The target is a DUF2188 domain-containing protein from Saccharopolyspora: MAERHVVRDHAEGTWKVVDASTGKTESRTRTQAGAIAEAADKARRTGGGDVVIHGFDGEVNEKRTVAPAT

The starting binder is a nanobody (VHH): QVQLVESGGGVVQPGRSLRLSCAASGFTGYSLNTGWYRQAPGKQRELVASIESLSGRTNYADSVKGRFTISRDNSKNTMYLQMNSLKPEDTAVYYCAKLVLRGGDVDTYWGQGTQVTVSS

Structure prediction before any mutation:
Amino acid sequence: MAERHVVRDHAEGTWKVVDASTGKTESRTRTQAGAIAEAADKARRTGGGDVVIHGFDGEVNEKRTVAPAT
Amino acid sequence: QVQLVESGGGVVQPGRSLRLSCAASGFTGYSLNTGWYRQAPGKQRELVASIESLSGRTNYADSVKGRFTISRDNSKNTMYLQMNSLKPEDTAVYYCAKLVLRGGDVDTYWGQGTQVTVSS
């Protein structure tokens, strides 16, 4: 199972999905909701996993466990 | 002042064991994972083992599965690599690495490396 982080990129004014194991950005969206949706979709397609959601200040606000697609 | 300090490397005979340590200090931001990488002369640096900070999930290179074990002691901010059944092919400089989220960016920090030499 993979772990993904939804984080604010203050310099770009966007939200992004970061893979915890590699540190690479997997996607970038204008809104936090968009990034959450993309992270959850990627988790479902790749065997499930956790989505860790950060606020504007970088604090973790929420952790969601996403089941794999059936 | 961010530091990763490796220790425990050395010269050993094939079949023997070594335990590497990596002490971390001075980090700010959100830790994503920590791990061990190695680089043999003339080769690219490769992942050996990693552990995700939140879940504790581990990943291993196929070449070390069943022989190496990554672990951590969060109370000491220290990560370990237990290396059993060492082979000449394991000879390399071993690096501790830490991936950290800061301000929406991922930074990778490296230690200076510790030499492991496996030869008769």
């Amino acid at each position: 199972m993979a772990e993904r982080h939804v984080v604010r990129d203050h310099a770009e004014g966007t939200w992004k999905v970061v893979d915890a194991s590699t540190g690479k950005t997997e996607s970038r969206t204008r809104t936090q909701a968009g990034a959450i949706a993309e992270a959850a979709d990627k988790a479902r397609r790749t065997g499930g996993g956790d989505v860790v959601i950060h606020g504007f200040d970088g604090e973790v606000n929420e952790k969601r466990t996403v089941a794999p697609a059936t | 002042q961010v530091q990763l300090v490796e220790s425990g490397g050395g010269v050993v005979q094939p079949g023997r064991s070594l335990r590497l340590s990596c002490a971390a200090s001075g980090f700010t931001g959100y830790s994503l994972n920590t791990g061990w990488y190695r680089q043999a002369p003339g080769k690219q640096r490769e992942l050996v083992a990693s552990i995700e900070s939140l879940s504790g999930r581990t990943n291993y290179a196929d070449s070390v599965k069943g022989r190496f074990t990554i672990s951590r002691d969060n109370s000491k901010n220290t990560m370990y690599l237990q290396m059993n059944s060492l082979k000449p092919e394991d000879t390399a400089v071993y690096y501790c690495a830490k991936l950290v989220l800061r301000g929406g960016d991922v930074d990778t920090y490296w230690g200076q490396g510790t030499q492991v030499t496996v030869s008769s």

The site spans target strands bearing Glu3, His5, Val7, Lys16 and His54, together with loop residues including Ala20 to Gly23. The binder's CDR1 loop lies over His5 and Ala20, CDR2 meets the target's N-terminal end, and CDR3 reaches Val7, Lys16 and Gly23. Numbering is sequential along each chain, without an antibody scheme, and all mutations are in the binder. Every structure and binding outcome here comes from prediction rather than measurement.

## Trial 1: Position 33

Mutating asparagine 33 to glutamate in CDR1 is predicted to impair binding severely. Asn33 hydrogen-bonds to the backbone of target Ala20 and Ser21, whereas the variant cannot be placed reliably. Glutamate's side chain cannot donate hydrogen bonds, which may explain the loss.

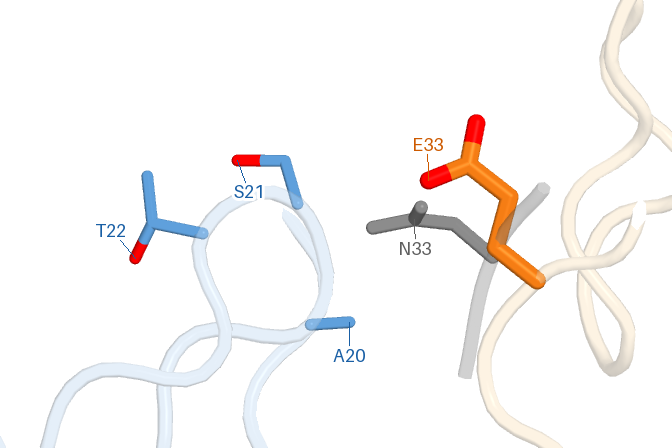
Asparagine 33 (gray) to glutamate (orange), with target Ala20, Ser21 and Thr22 (blue). In every panel, a dashed line is a polar contact in that particular model; the text follows the consensus of the predictions, so the two can differ.

## Trial 2: Positions 101 and 106

With leucine 101 to glutamate and valine 106 to lysine, the design is far less likely to bind, by the model. In CDR3, Leu101 rests against target His5 and Val7, and Val106 against target Gly23. The variant has no dependable binding geometry. Burying charges here is probably costly, though neither mutation is tested alone.

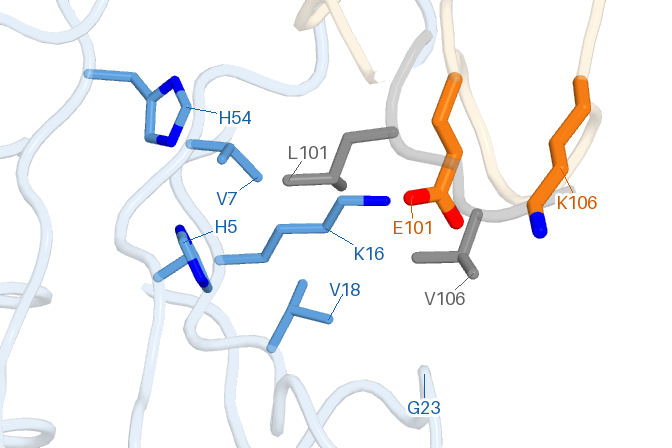
Leucine 101 to glutamate and valine 106 to lysine, with target His5, Val7 and Gly23.

## Trial 3: Position 104

Changing glycine 104 to threonine in CDR3 is expected to hurt. Gly104 uses its backbone to hydrogen-bond with target Lys16. The variant's placement is uncertain, but threonine's branched side chain may crowd the site or restrict the loop.

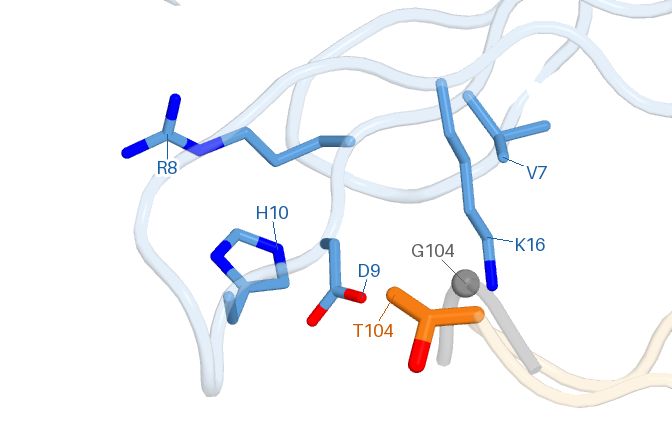
Glycine 104 to threonine, with target Val7, Asp9 and Lys16.

## Trial 4: Positions 52 and 101

Together, glutamate 52 to histidine and leucine 101 to serine are predicted to impair binding greatly. The first removes a CDR2 negative charge near target Glu3, while the second shortens the side chain covering target His5 and Val7. No reliable complex emerges. Lost nonpolar contact is a plausible cause, but the histidine could also contribute.

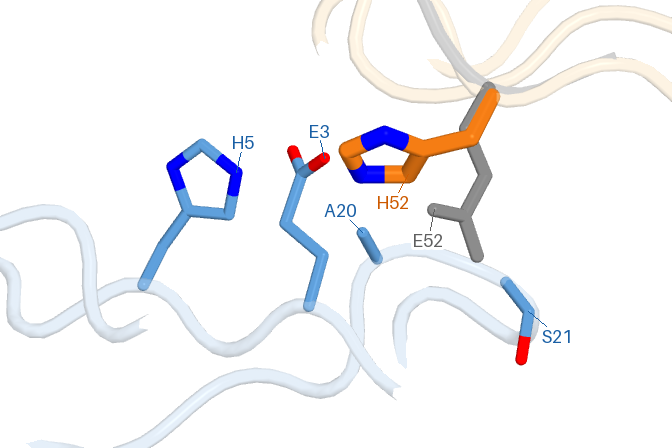
Glutamate 52 to histidine, overlaid on the earlier design's pose, with target Glu3, His5 and Ala20.

## Trial 5: Position 55

Serine 55 to aspartate in CDR2 makes binding less likely, by the model. Ser55 only grazes target Glu3. Aspartate forms a salt bridge with target Lys63 but also approaches target Glu3 and Asp50, whose repulsion probably outweighs that attraction.

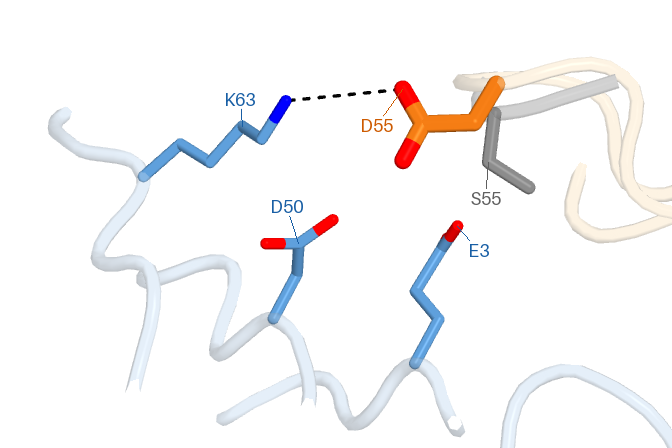
Serine 55 to aspartate, with target Glu3, Asp50 and Lys63.

## Trial 6: Position 30

Tyrosine 30 to phenylalanine in CDR1 is predicted to improve binding. Both rings lie against target His5, His54 and Val60, so the contacts do not explain the gain. Removing the hydroxyl may spare the cost of burying a polar group. Phe30 is carried forward.

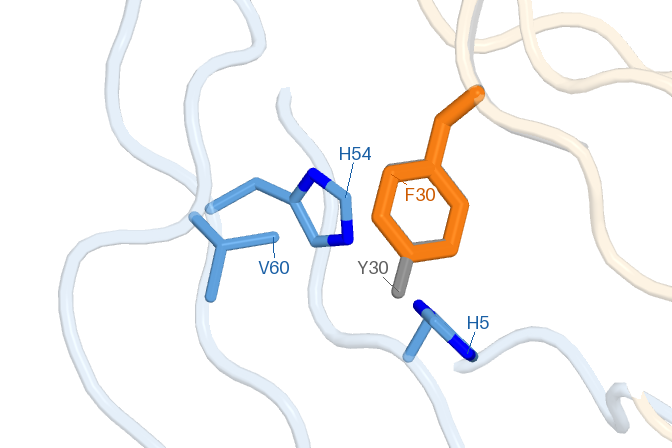
Tyrosine 30 to phenylalanine, with target His5, His54 and Val60.

## Trial 7: Positions 32 and 57

Against the new best design so far, leucine 32 to histidine with arginine 57 to glutamate is expected to hurt badly. In CDR1, Leu32 touches target His5 and Ala20. In CDR2, Arg57 lies along target Met1 and hydrogen-bonds to its backbone. The variant cannot be positioned with confidence, and the added polarity, the charge reversal or both could be responsible.

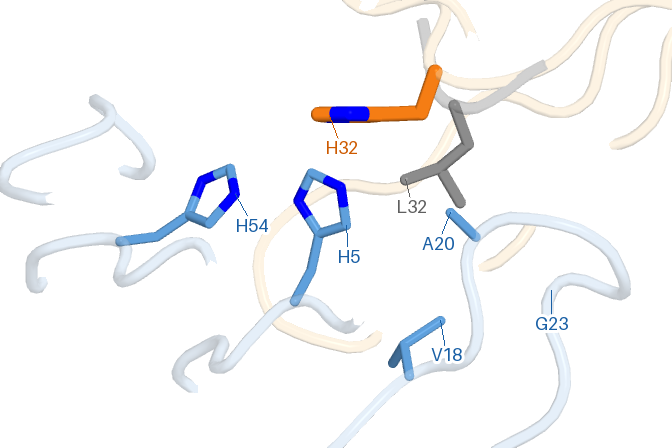
Leucine 32 to histidine, overlaid on the earlier design's pose, with target His5, Val18 and Ala20.

## Trial 8: Position 52

After glutamate 52 to leucine, the design is more likely to bind, by the model. Glu52 holds a negative charge near target Glu3, whereas leucine fits against Glu3 and Ala20. Trading repulsion for close contact probably accounts for the gain. Leu52 joins Phe30 in the best design so far.

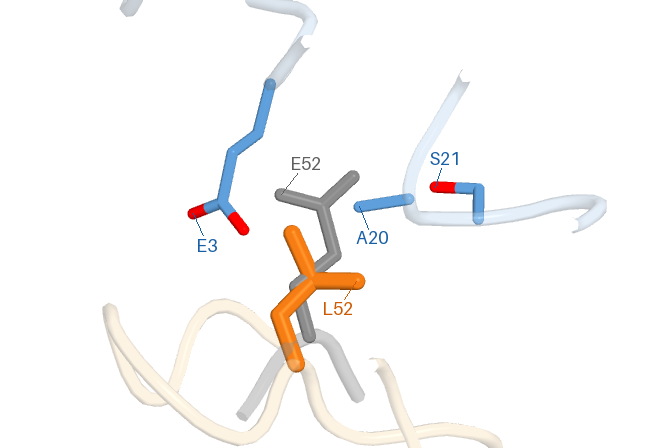
Glutamate 52 to leucine, with target Glu3, Ala20 and Ser21.

## Trial 9: Position 103

Glycine 103 to threonine in CDR3 is predicted to impair binding. Glycine skims target Arg8, Asp9 and His10, and threonine keeps only faint contact with Arg8 and His10. Binder Asp105 also loses its salt bridge to target Lys16, suggesting that the loop shifts without gaining anything in return.

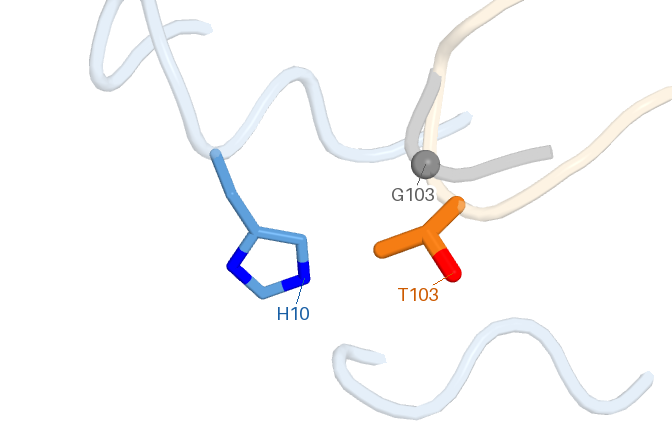
Glycine 103 to threonine, with target His10.

## Trial 10: Position 55

Mutating serine 55 to glycine is expected to hurt. Serine's light touch on target Glu3 gives way to no consistent contact. So small a difference hardly explains the result, though glycine may make CDR2 more flexible and harder to hold in place.

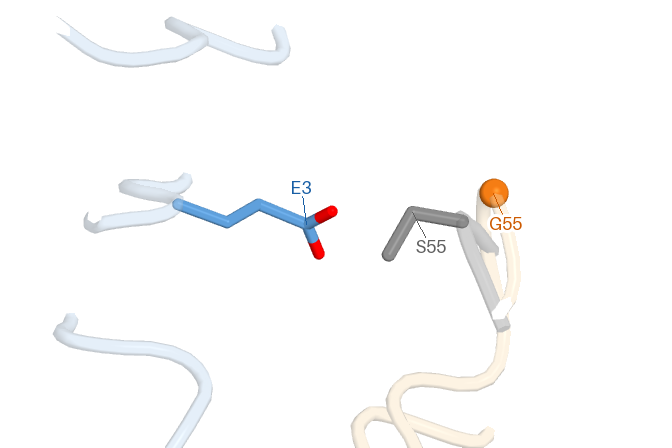
Serine 55 to glycine, with target Glu3.

## Trial 11: Positions 54 and 104

Combining leucine 54 to arginine with glycine 104 to tyrosine makes binding much less likely, by the model. In CDR2, Leu54 contacts target Val52. Arginine keeps that contact and forms salt bridges with target Glu3 and Asp50, but presses against the positive Lys63.

Tyr104 retains the backbone hydrogen bond to target Lys16 and reaches target Asp9 and Ala11. Binder Asp105 loses both its Lys16 salt bridge and its proximity to the like-charged Asp9. Repulsion in CDR2 or distortion of CDR3 may outweigh the new contacts.

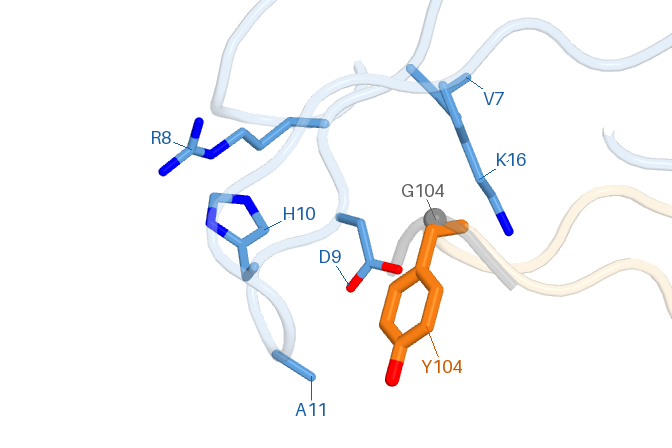
Glycine 104 to tyrosine, with target Asp9, Ala11 and Lys16.

## Trial 12: Positions 99 and 106

Leucine 99 to asparagine with valine 106 to asparagine, both in CDR3, leaves predicted binding about the same. Residue 99 trades contact with target Thr22 for Gly23. Where Val106 simply touches Gly23, Asn106 hydrogen-bonds to its backbone and to target Lys16 and Thr25, and also meets Val18.

Meanwhile, binder Leu101 shifts from target Val7 to Val18, and binder Asp105 loses its salt bridge. Gains and losses appear to cancel, and neither mutation is kept.

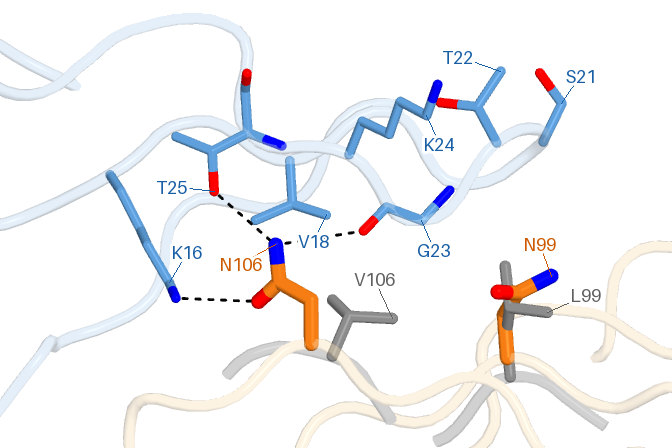
Valine 106 to asparagine and leucine 99 to asparagine, with target Lys16, Thr22, Gly23 and Thr25.

## Trial 13: Positions 103 and 104

Glycine 103 to lysine with glycine 104 to tyrosine is predicted to impair binding. Both new side chains lean on target His10, which Gly103 only brushes, and Tyr104 also meets target Ala11. The backbone hydrogen bond to target Lys16 survives, but the salt bridge from binder Asp105 does not. Added bulk may displace this part of CDR3.

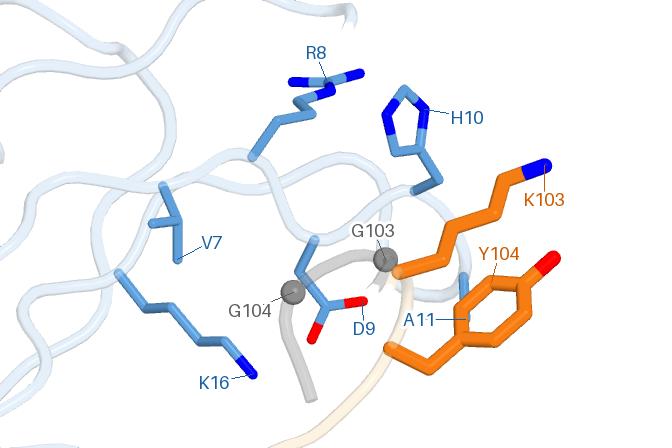
Glycine 104 to tyrosine and glycine 103 to lysine, with target His10, Ala11 and Lys16.

## Trial 14: Position 52

Changing leucine 52 to phenylalanine is expected to make little difference. The ring keeps leucine's contacts with target Glu3 and Ala20 and adds Ser21, while binder Arg57 gains a salt bridge to target Asp50. Leucine apparently supplies enough nonpolar surface already, and it stays.

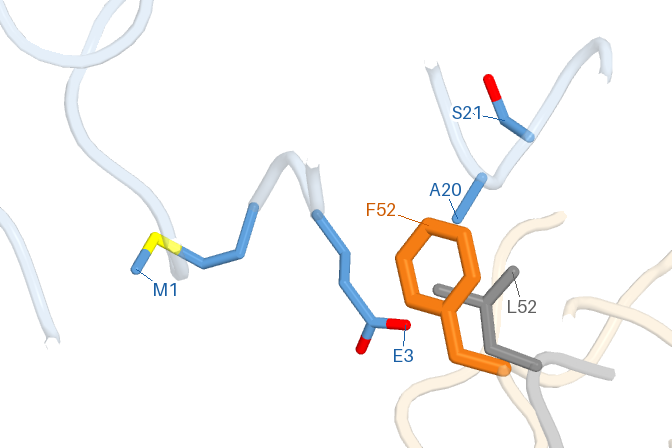
Leucine 52 to phenylalanine, with target Glu3, Ala20 and Ser21.

## Trial 15: Positions 33 and 106

With asparagine 33 to tryptophan and valine 106 to leucine, the design is far less likely to bind, by the model. Both original residues meet the same target loop, Asn33 at the backbone of Ala20 and Ser21, and Val106 at Gly23. The variant yields no trustworthy arrangement. Trial 1 makes the loss of Asn33 a likely cause, although Leu106 is not tested separately.

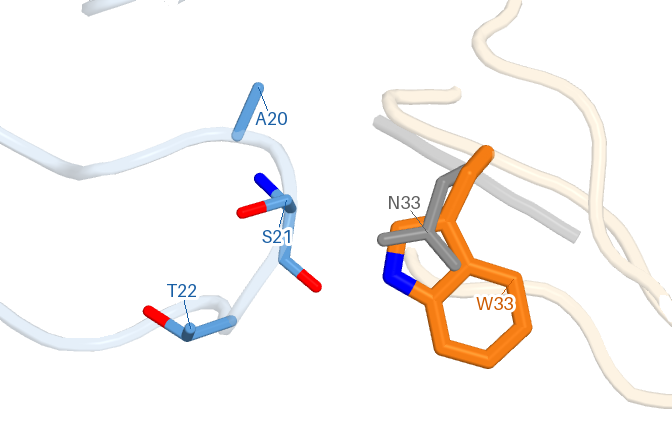
Asparagine 33 to tryptophan, with target Ala20, Ser21 and Thr22.

## Trial 16: Position 101

Leucine 101 to phenylalanine is expected to hurt. Leucine sits against target Val7, while the ring spreads across His5, Val7 and Val18. These contacts do not explain the decline, but a flat, rigid ring may fit this surface less well than leucine.

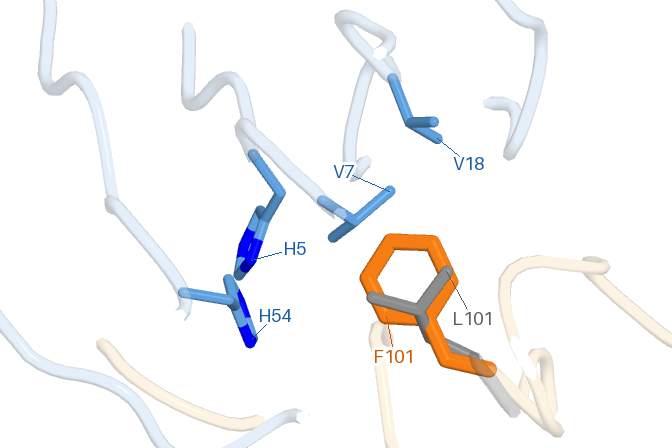
Leucine 101 to phenylalanine, with target His5, Val7 and Val18.

## Trial 17: Positions 99 and 104

Pairing leucine 99 to glutamine with glycine 104 to tryptophan is predicted to impair binding. Gln99 replaces nonpolar contact at target Thr22 with hydrogen bonds to the backbone of Thr22 and Gly23. Trp104 keeps the backbone bond to target Lys16 and covers Asp9, His10 and Ala11. Binder Asp105 again loses its salt bridge, which suggests a cost of bulk at 104, though Gln99 may share responsibility.

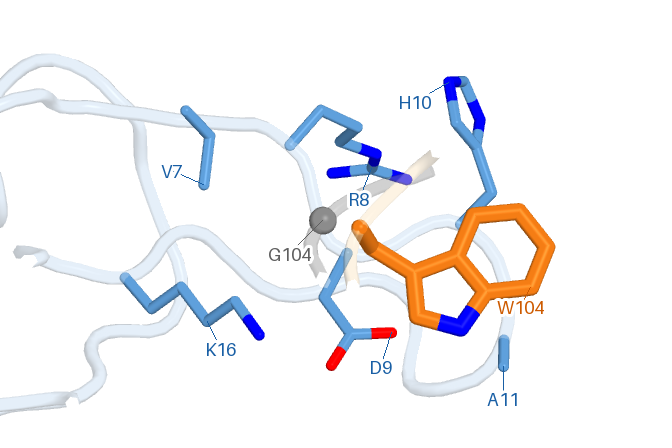
Glycine 104 to tryptophan, with target Asp9, His10, Ala11 and Lys16.

## Trial 18: Positions 99 and 104

Pairing leucine 99 to methionine with glycine 104 to serine is expected to help. Methionine touches target Thr22 as leucine does. Ser104 keeps the backbone hydrogen bond and nestles against target Val7, Asp9 and Lys16. Binder Asp105 retains its salt bridge but no longer lies near the like-charged Asp9. A closer fit with less repulsion could explain the gain, though neither mutation can be credited alone. Both are carried forward.

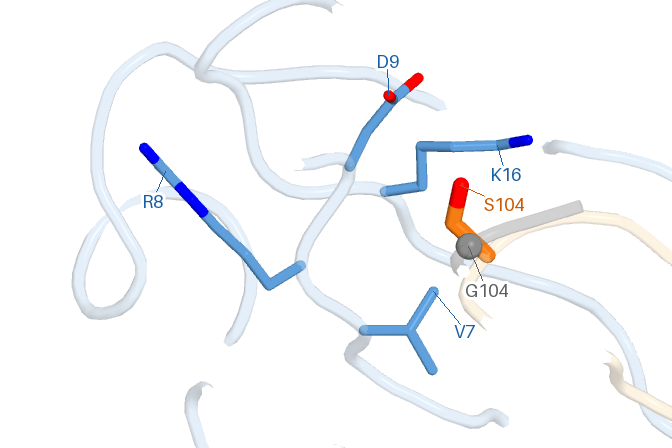
Glycine 104 to serine, with target Val7, Asp9 and Lys16.

## Trial 19: Position 54

Leucine 54 to glutamate makes binding less likely, by the model. Leucine contacts target Glu3 and Val52, whereas glutamate leaves Val52 and forms a salt bridge with target Lys63. Binder Ser55 also gains a backbone hydrogen bond to Glu3. These additions probably fail to repay the lost nonpolar contact and the placement of an acid beside Glu3, so Leu54 stays.

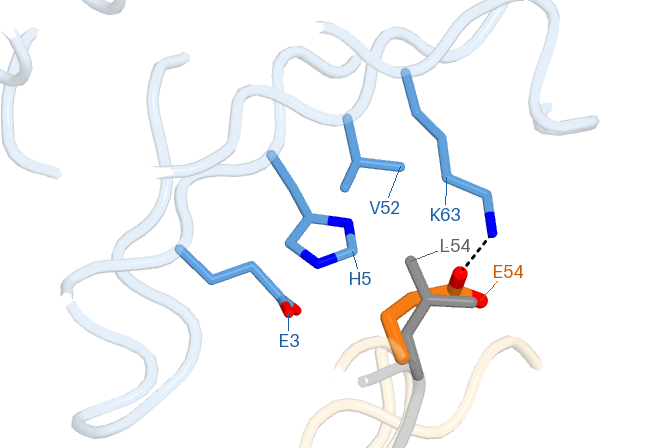
Leucine 54 to glutamate, with target Glu3, Val52 and Lys63.

## The resulting design

The best design overall carries tyrosine 30 to phenylalanine, glutamate 52 to leucine, leucine 99 to methionine and glycine 104 to serine. Its interface is modelled with confidence, and it is predicted to be far more likely to bind than the starting nanobody.

Its sequence is: QVQLVESGGGVVQPGRSLRLSCAASGFTGFSLNTGWYRQAPGKQRELVASILSLSGRTNYADSVKGRFTISRDNSKNTMYLQMNSLKPEDTAVYYCAKMVLRGSDVDTYWGQGTQVTVSS

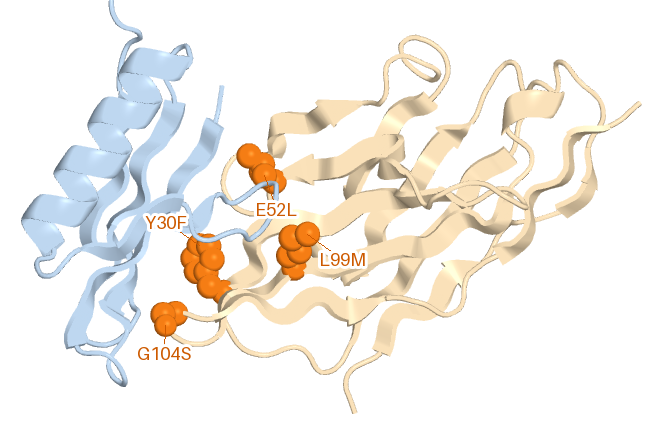
The final complex, with the target pale blue, the binder pale orange and the side chains that differ from the start as orange spheres.

## What this target wants from a binder

The predictions favor nonpolar side chains over the target's strands: phenylalanine at binder position 30 against His5, His54 and Val60, leucine at 32 against His5 and Ala20, and leucine at 101 against His5 and Val7. Near target Glu3, they favor leucine or phenylalanine at 52, leucine at 54 and serine at 55.

Around this center, the favored design holds the target backbone through Asn33 and Arg57, and target Lys16 through the Ser104 backbone and the Asp105 salt bridge. Binder Met99 and Val106 cover target Thr22 and Gly23, although a pair of asparagines is tolerated there. Small residues suit the middle of CDR3, with glycine at 103 and, alongside Met99, serine at 104.

The predictions discourage acidic residues near target Glu3, replacement of binder Asn33, phenylalanine at 101 and threonine at 103 or 104. On the weaker evidence of paired mutations, they also discourage polar residues at 32 and 101, arginine at 54 and large rings at 104. At this site, a new salt bridge or a broader contact is not enough to improve predicted binding, and each has to be weighed against the neighboring charges and the contacts it displaces.